# Side-chain preferences of a nanobody against a *Porphyromonas somerae* glycosyltransferase

The target is a glycosyltransferase family 2 protein from *Porphyromonas somerae*, possibly a single domain of it.

Target sequence: MVKSTNRMNTTKLLSIIIPAYNVAPYIGKCLDSCLNQDIPHEHYEIIVVDDGSKDDTALVVKQYCNEYPNISYHYQETVAHSSLGVLV

Starting nanobody, numbered sequentially: QVKLQESGGGLVQPGESLTLSCAVSVRGESIKTMGWYRQAPGKQREMVASITDGGSTKYLDSVKGRFTVSRDNTKNTVKLQMNSLKPEDTAIYYCNAAFETEYTVTHYWGQGTQVTVSS

Computed backbone of the complex, before any changes:
């Protein structure tokens, strides 16, 4: 694909990938900061990769996904330290 | 892959009605939330209406009482009935579908359909 994304009609300028592990108390502030960009939300995406959290990280992030459709959430079990994509 | 196809946009006079429709092509998957967003020139994209698989709806305050969202879960379609249209409703309207599993939340978008209410 030359200039499109799988999820939107517009060309994405930026993908912000957030690896997360047991960060329920902090992830909301992190997402607020990412959402406060000088770019319209439809031109970038925020991808949270949950690396096997045991706390309420998923709950908090999913609430953001419901409000901000440029945020996606992906859970994976911790298999390798730096796995940022969906491998399994 | 998930594909959304909007229809129903056009040019209308103030006070007239339009019905937007969006079909979501999926096989055997259930869509958690379907909805409509709009973007006027120079403005950020805003949620207009949404409806969950259980039938719960949300509306932008400025369209409450004029717009009605509905969905057909057997056809995976979402519709927006827009009554009493005003020039301020002029925008590109985008369909959105949210897929949620225990492990993921992902949003998919259509290409948009233009609605123009003449002044």
């Amino acid at each position: 694909m030359v200039k499109s994304t799988n999820r939107m009609n517009t060309t994405k300028l930026l993908s912000i990938i957030i690896p997360a592990y047991n960060v329920a108390p902090y992830i909301g502030k992190c997402l607020d900061s990412c959402l406060n960009q000088d770019i319209p939300h439809e031109h970038y995406e925020i991808i949270v990769v949950d690396d096997g959290s045991k706390d309420d990280t998923a709950l908090v992030v999913k609430q953001y996904c419901n409000e901000y459709p440029n945020i996606s959430y992906h859970y994976q079990e911790t298999v390798a330290h730096s796995s940022l994509g969906v491998l399994v | 892959q998930v594909k959304l196809q909007e229809s129903g946009g056009g040019l209308v006079q103030p006070g007239e009605s339009l019905t937007l429709s969006c079909a979501v092509s999926v096989r055997g998957e259930s869509i958690k939330t379907m909805g409509w967003y709009r973007q006027a020139p120079g403005k950020q994209r805003e949620m207009v209406a949404s409806i969950t698989d259980g039938g719960s709806t949300k509306y932008l305050d400025s369209v409450k009482g004029r717009f009605t969202v509905s969905r057909d879960n057997t056809k995976n379609t979402v519709k927006l009935q827009m009554n009493s249209l005003k020039p301020e409703d002029t925008a590109i309207y985008y369909c959105n579908a949210a897929f949620e599993t225990e492990y993921t939340v992902t949003h998919y978008w259509g290409q948009g359909t233009q609605v123009t209410v003449s002044s």

All structures and effects on binding described here come from computation, not from experiment.

## CDR2 and the central part of CDR3

The first round makes the substitution Lys58→Arg in the binder's CDR2, where the lysine forms a salt bridge with target Glu67. The variant ranks far worse than the starting design and cannot be placed reliably on the target. Arginine keeps the positive charge, so its broader, flatter tip may be at fault, but there are no dependable contacts to confirm this.

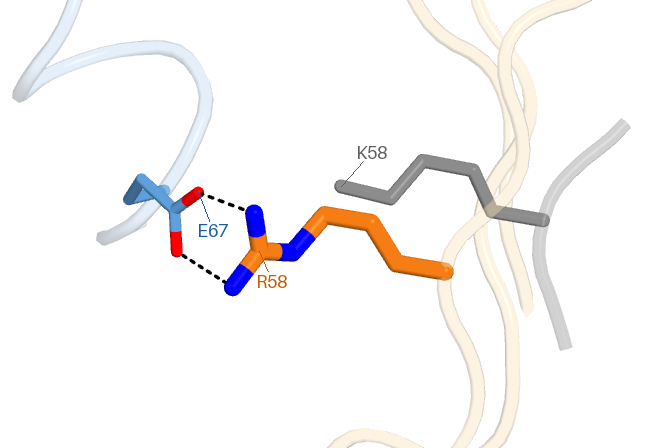
Lys58→Arg near target Glu67, with the old side chain gray, the new one orange and target residues blue. These views use one predicted model apiece and draw its polar contacts as dashes; the discussion ignores those that don't recur across predictions.

Val105→Leu alters a CDR3 residue that rests against target Lys62 and Cys65 and hydrogen-bonds, backbone to backbone, with target Tyr73. This substitution is expected to hurt severely, and the binding mode becomes uncertain. Valine's β-branched shape favors an extended backbone, whereas leucine favors it less and reaches farther, so it may disturb both the pairing and the fit.

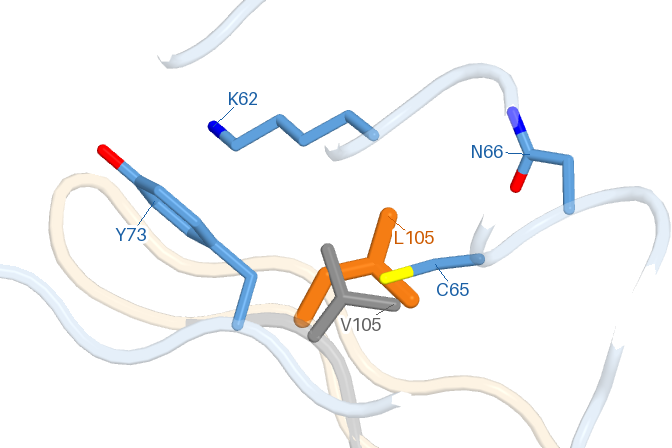
Val105→Leu among target Lys62, Cys65, Asn66 and Tyr73.

Glu100→Ser shortens a CDR3 side chain that only grazes target Lys62 and Asn66. The design ranks worse. Serine makes no lasting contact, and although binder Tyr94 now meets target Asn9, the salt bridge from binder Lys58 to target Glu67 disappears. A negative charge near Lys62 may be useful even at loose range. The starting design remains the incumbent, the best so far.

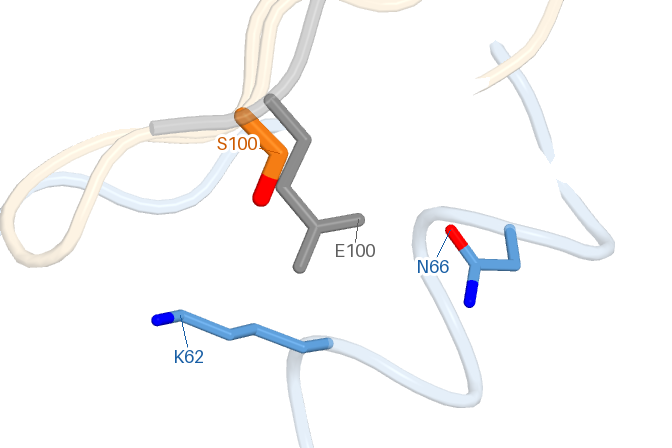
Glu100→Ser beside target Lys62 and Asn66.

In the fourth round, Ala98→Leu enlarges a CDR3 residue with no consistent target contact. The variant ranks better and becomes the incumbent. Leucine lies against Asn66 in the target's helix, probably filling space that alanine leaves empty. The binder also shifts: its Arg45 gains a backbone hydrogen bond to target Glu42, while its Glu102 loses one to target Lys62. Some of the benefit may come from this repositioning.

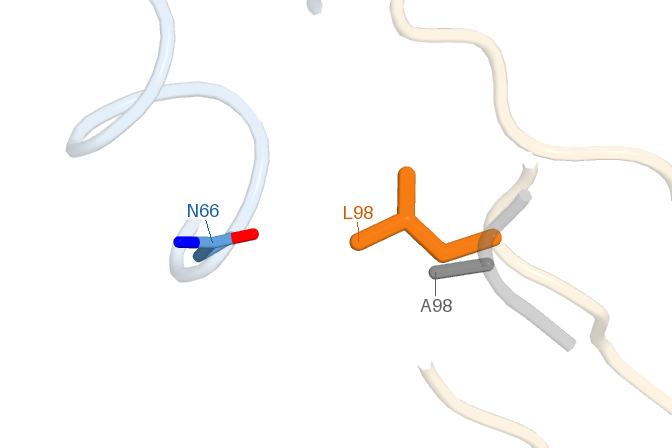
Ala98→Leu next to target Asn66.

## Position 107 and the target's Cys65 and Pro69

Binder His107, in CDR3, hydrogen-bonds to the backbone of target Cys65 and leans on target Pro69. With His107→Gln, the design ranks far below the incumbent, and no trustworthy complex emerges. Glutamine can donate a hydrogen bond, but it is more flexible and has no ring to lay against proline, which may explain the loss.

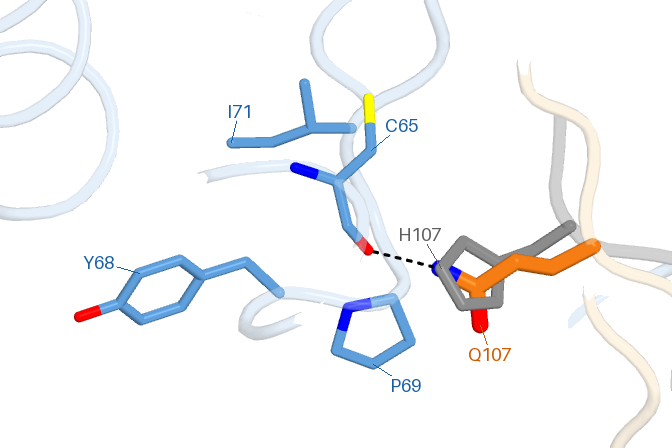
His107→Gln near target Cys65, Tyr68, Pro69 and Ile71.

His107→Phe replaces the same Cys65 and Pro69 partner with a nonpolar ring. This is also expected to hurt greatly, again leaving the binder's position unresolved. Phenylalanine's side chain cannot donate the hydrogen bond. Taken with glutamine, it suggests that the site needs a compact ring and a donor together.

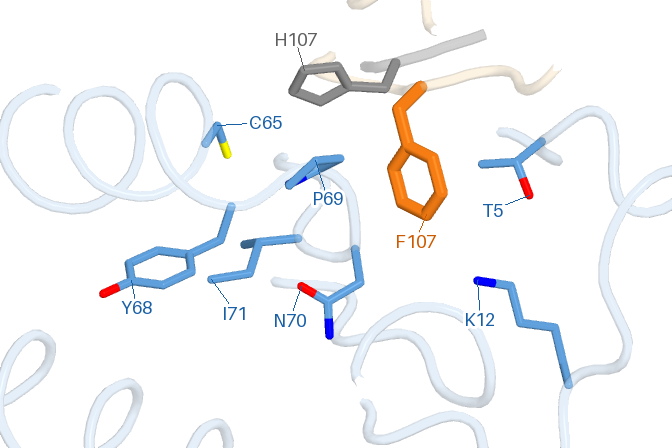
His107→Phe with nearby target residues, including Cys65, Tyr68, Pro69 and Ile71.

## The margins of CDR2 and CDR3

Thr57→Ile changes a CDR2 residue that makes no sustained contact with the target. The ranking is essentially unchanged. Isoleucine also stays clear of the target, so its extra nonpolar surface probably has nothing to cover, and threonine is retained.

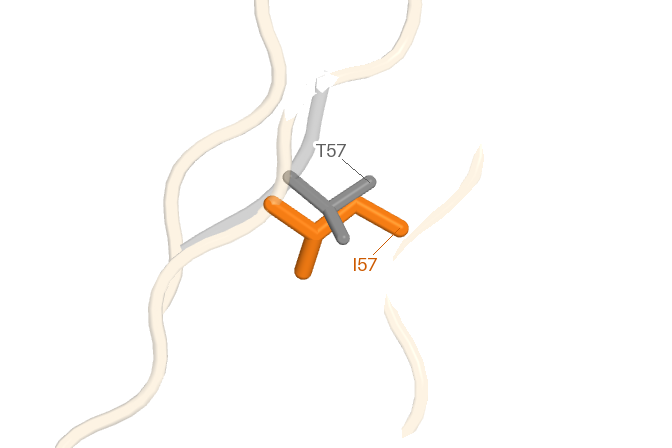
Thr57→Ile, with no target residue close enough to draw.

The eighth round introduces Thr106→Arg in CDR3, where threonine brushes Ser72 and His74 of the target's strand. The variant ranks about level with the incumbent and is not adopted. Arginine only skims Ser72, and its charge appears to find no partner.

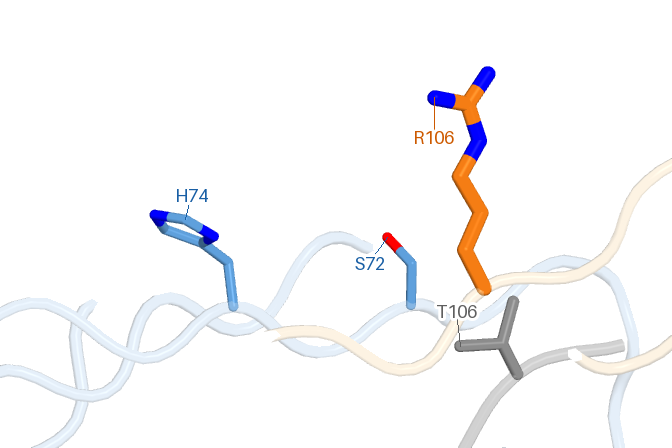
Thr106→Arg alongside target Ser72 and His74.

In the Leu98 incumbent, binder Glu100 forms a salt bridge with target Lys62, and Glu100→Thr is tested in this setting. The substitution is expected to hurt. Threonine holds no contact with the target. Like serine, it is short and neutral, so both results point to a need for glutamate's charge, its reach or both.

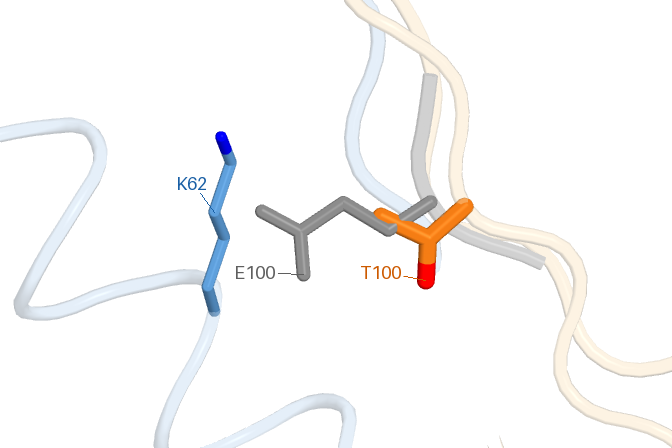
Glu100→Thr near target Lys62.

Phe99→Val trims a CDR3 side chain that has no regular contact with the target. The design ranks better, and the new incumbent carries Ala98→Leu/Phe99→Val. Valine does not engage the target either, but binder Thr106 now settles against target Ser72. The effect is presumably indirect, perhaps through the shape of the loop, since the contacts at position 99 do not explain it.

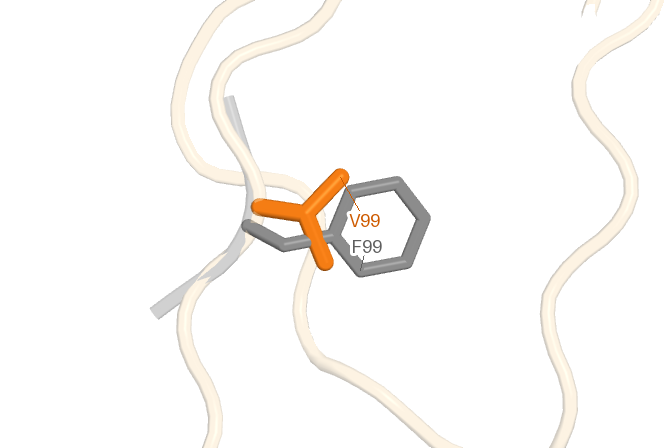
Phe99→Val, with no target residue within drawing range.

## Position 98 and other loop residues

Leu98→Tyr puts a large, polar aromatic residue where leucine rests on target Asn66. The variant ranks far worse. Yet tyrosine hydrogen-bonds to the backbone of target Lys62 and Asn66 and presses against Cys65 and Asn66. These added contacts do not account for the decline, although the ring may be too bulky or its hydroxyl costly to bury.

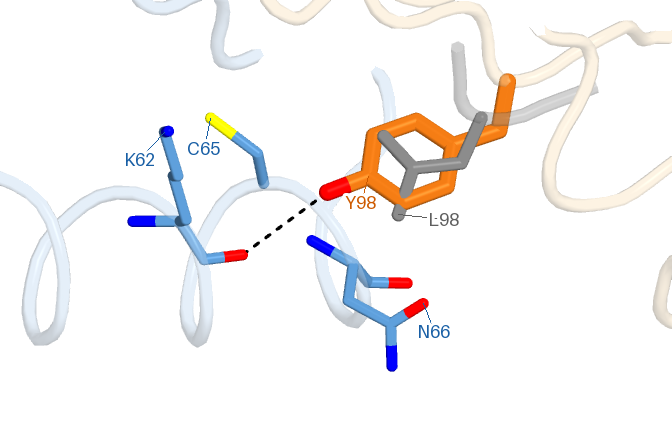
Leu98→Tyr against target Lys62, Cys65 and Asn66.

The twelfth round repeats Thr106→Arg, now that threonine sits firmly against target Ser72. It is expected neither to help nor to hurt appreciably. Arginine again makes only glancing contact with Ser72, which suggests that close packing here matters little and is unlikely to be the whole reason for the gain with Val99. Threonine stays.

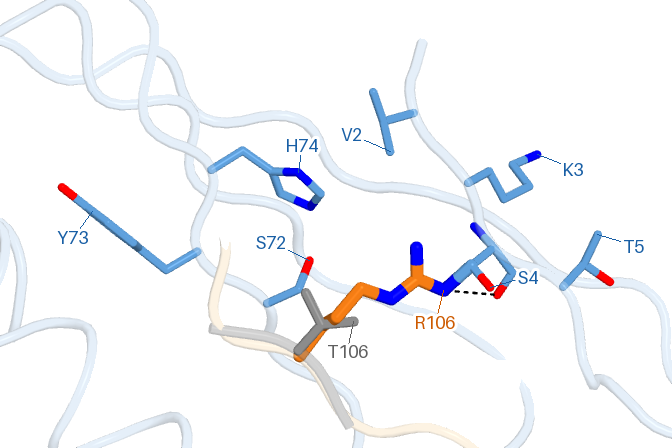
Thr106→Arg with nearby target residues, including Ser72, Tyr73 and His74.

Leu98→Arg exchanges the nonpolar partner of target Asn66 for a long, charged one. A large drop in rank follows. Arginine both touches Asn66 and hydrogen-bonds to it, but binder Glu100 loses its salt bridge to target Lys62, and binder Thr106 lifts away from target Ser72. A positive charge here may compete for Glu100 or repel Lys62.

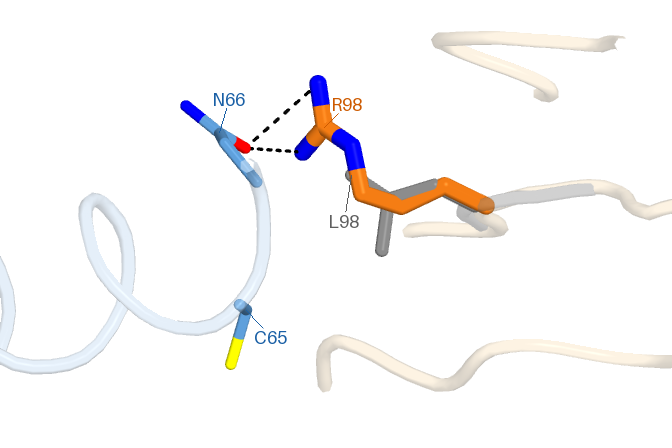
Leu98→Arg beside target Cys65 and Asn66.

Thr57→Ile is revisited in the incumbent carrying Val99, where threonine still lies away from the target. Once more the two rank about the same, and the substitution is set aside. Isoleucine gains no contact, consistent with a position outside the interface.

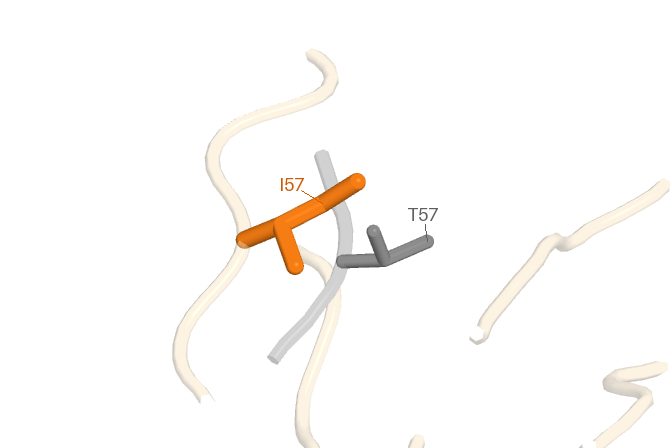
Thr57→Ile in the Val99 background, with no target residue near enough to show.

Thr101→Ser removes a methyl group in CDR3. The threonine's backbone hydrogen-bonded to target Lys62 in the starting design, but the residue has no persistent contact in the incumbent. The ranking hardly moves. Serine is equally detached, so the methyl seems dispensable, though its removal brings no advantage and the incumbent stands.

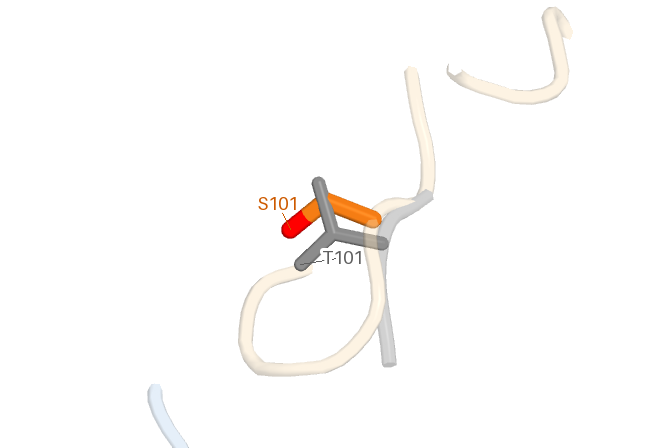
Thr101→Ser, with no target residue close enough to appear.

Leu98→Ser places a small polar side chain where leucine covers target Asn66. It is expected to hurt substantially. Serine fails to keep contact with the target, the binder shifts, and its Thr106 no longer rests on target Ser72. Together with alanine, tyrosine and arginine, this result suggests that the position favors a nonpolar side chain of intermediate size.

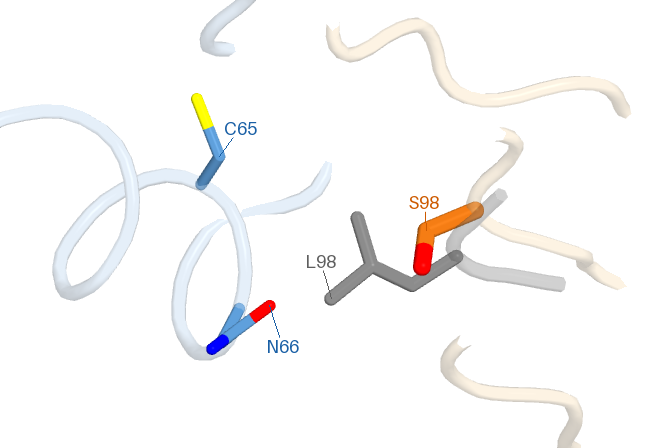
Leu98→Ser near target Cys65 and Asn66.

## The contact with the target's Pro69

His107→Tyr offers a ring and a hydrogen-bond donor in place of the histidine that engages the backbone of target Cys65 and the ring of Pro69. The variant ranks far worse than the incumbent. Tyrosine still contacts Pro69, but it also leans on target Asn66 and bonds to that residue's backbone instead of Cys65's. Binder Thr33 gains a hydrogen bond to Asn66 as well. A ring and a donor are therefore not sufficient, and histidine's size and bonding geometry probably matter too.

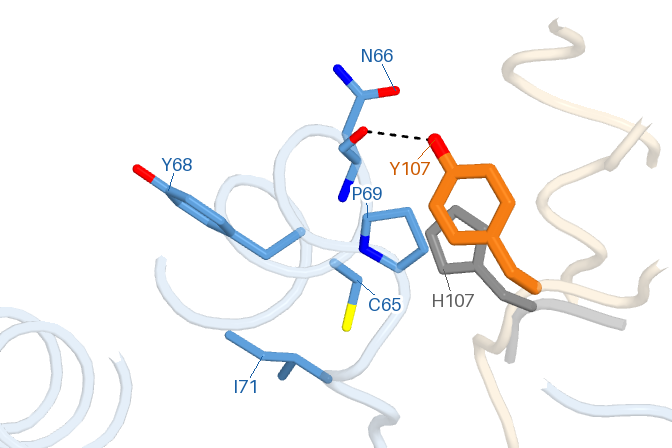
His107→Tyr among target Cys65, Asn66, Tyr68, Pro69 and Ile71.

## The resulting interface

The best design overall carries Ala98→Leu/Phe99→Val. It ranks far better than the starting nanobody, and its interface is predicted with moderate confidence.

Final sequence: QVKLQESGGGLVQPGESLTLSCAVSVRGESIKTMGWYRQAPGKQREMVASITDGGSTKYLDSVKGRFTVSRDNTKNTVKLQMNSLKPEDTAIYYCNALVETEYTVTHYWGQGTQVTVSS

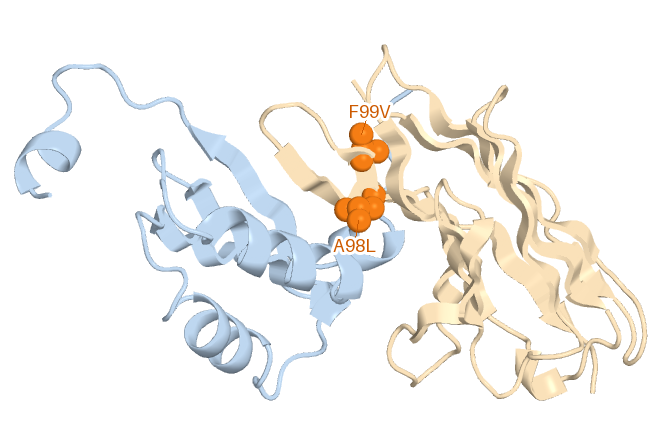
The final complex, with the target pale blue, the binder pale orange and the substituted side chains shown as orange spheres.

The predictions favor a binder whose CDR3 pairs with the target's strand while covering the nearby helix. Binder Tyr103 and Val105 form backbone hydrogen bonds with target Tyr75 and Tyr73, respectively, while binder Thr104 and Thr106 lie against target His74 and Ser72. The framework extends this surface. Its Tyr37 and Trp109 meet target Pro69, Trp109 also reaches Arg7, Gln44 contacts Pro40, and Gln39 and Arg45 engage Glu42. These framework residues were not varied, so their side-chain preferences remain unknown.

Along the helix, the favored binder residues are a medium-sized nonpolar leucine at 98 for Asn66, a long acidic glutamate at 100 for Lys62, a compact β-branched valine at 105 for Lys62 and Cys65, and histidine at 107 for the Cys65 backbone and neighboring Pro69. Valine is preferred to phenylalanine at 99, apparently for indirect reasons. Lysine is preferred to arginine at 58, as judged in the starting design. Positions 57, 101 and 106 tolerate the substitutions tried.

The predictions argue against small polar, bulky aromatic or positively charged residues at 98, short neutral ones at 100, leucine at 105, and glutamine or a larger ring at 107. New hydrogen bonds alone are a poor guide against this target, which appears to favor side chains that fit the available space and leave neighboring contacts intact.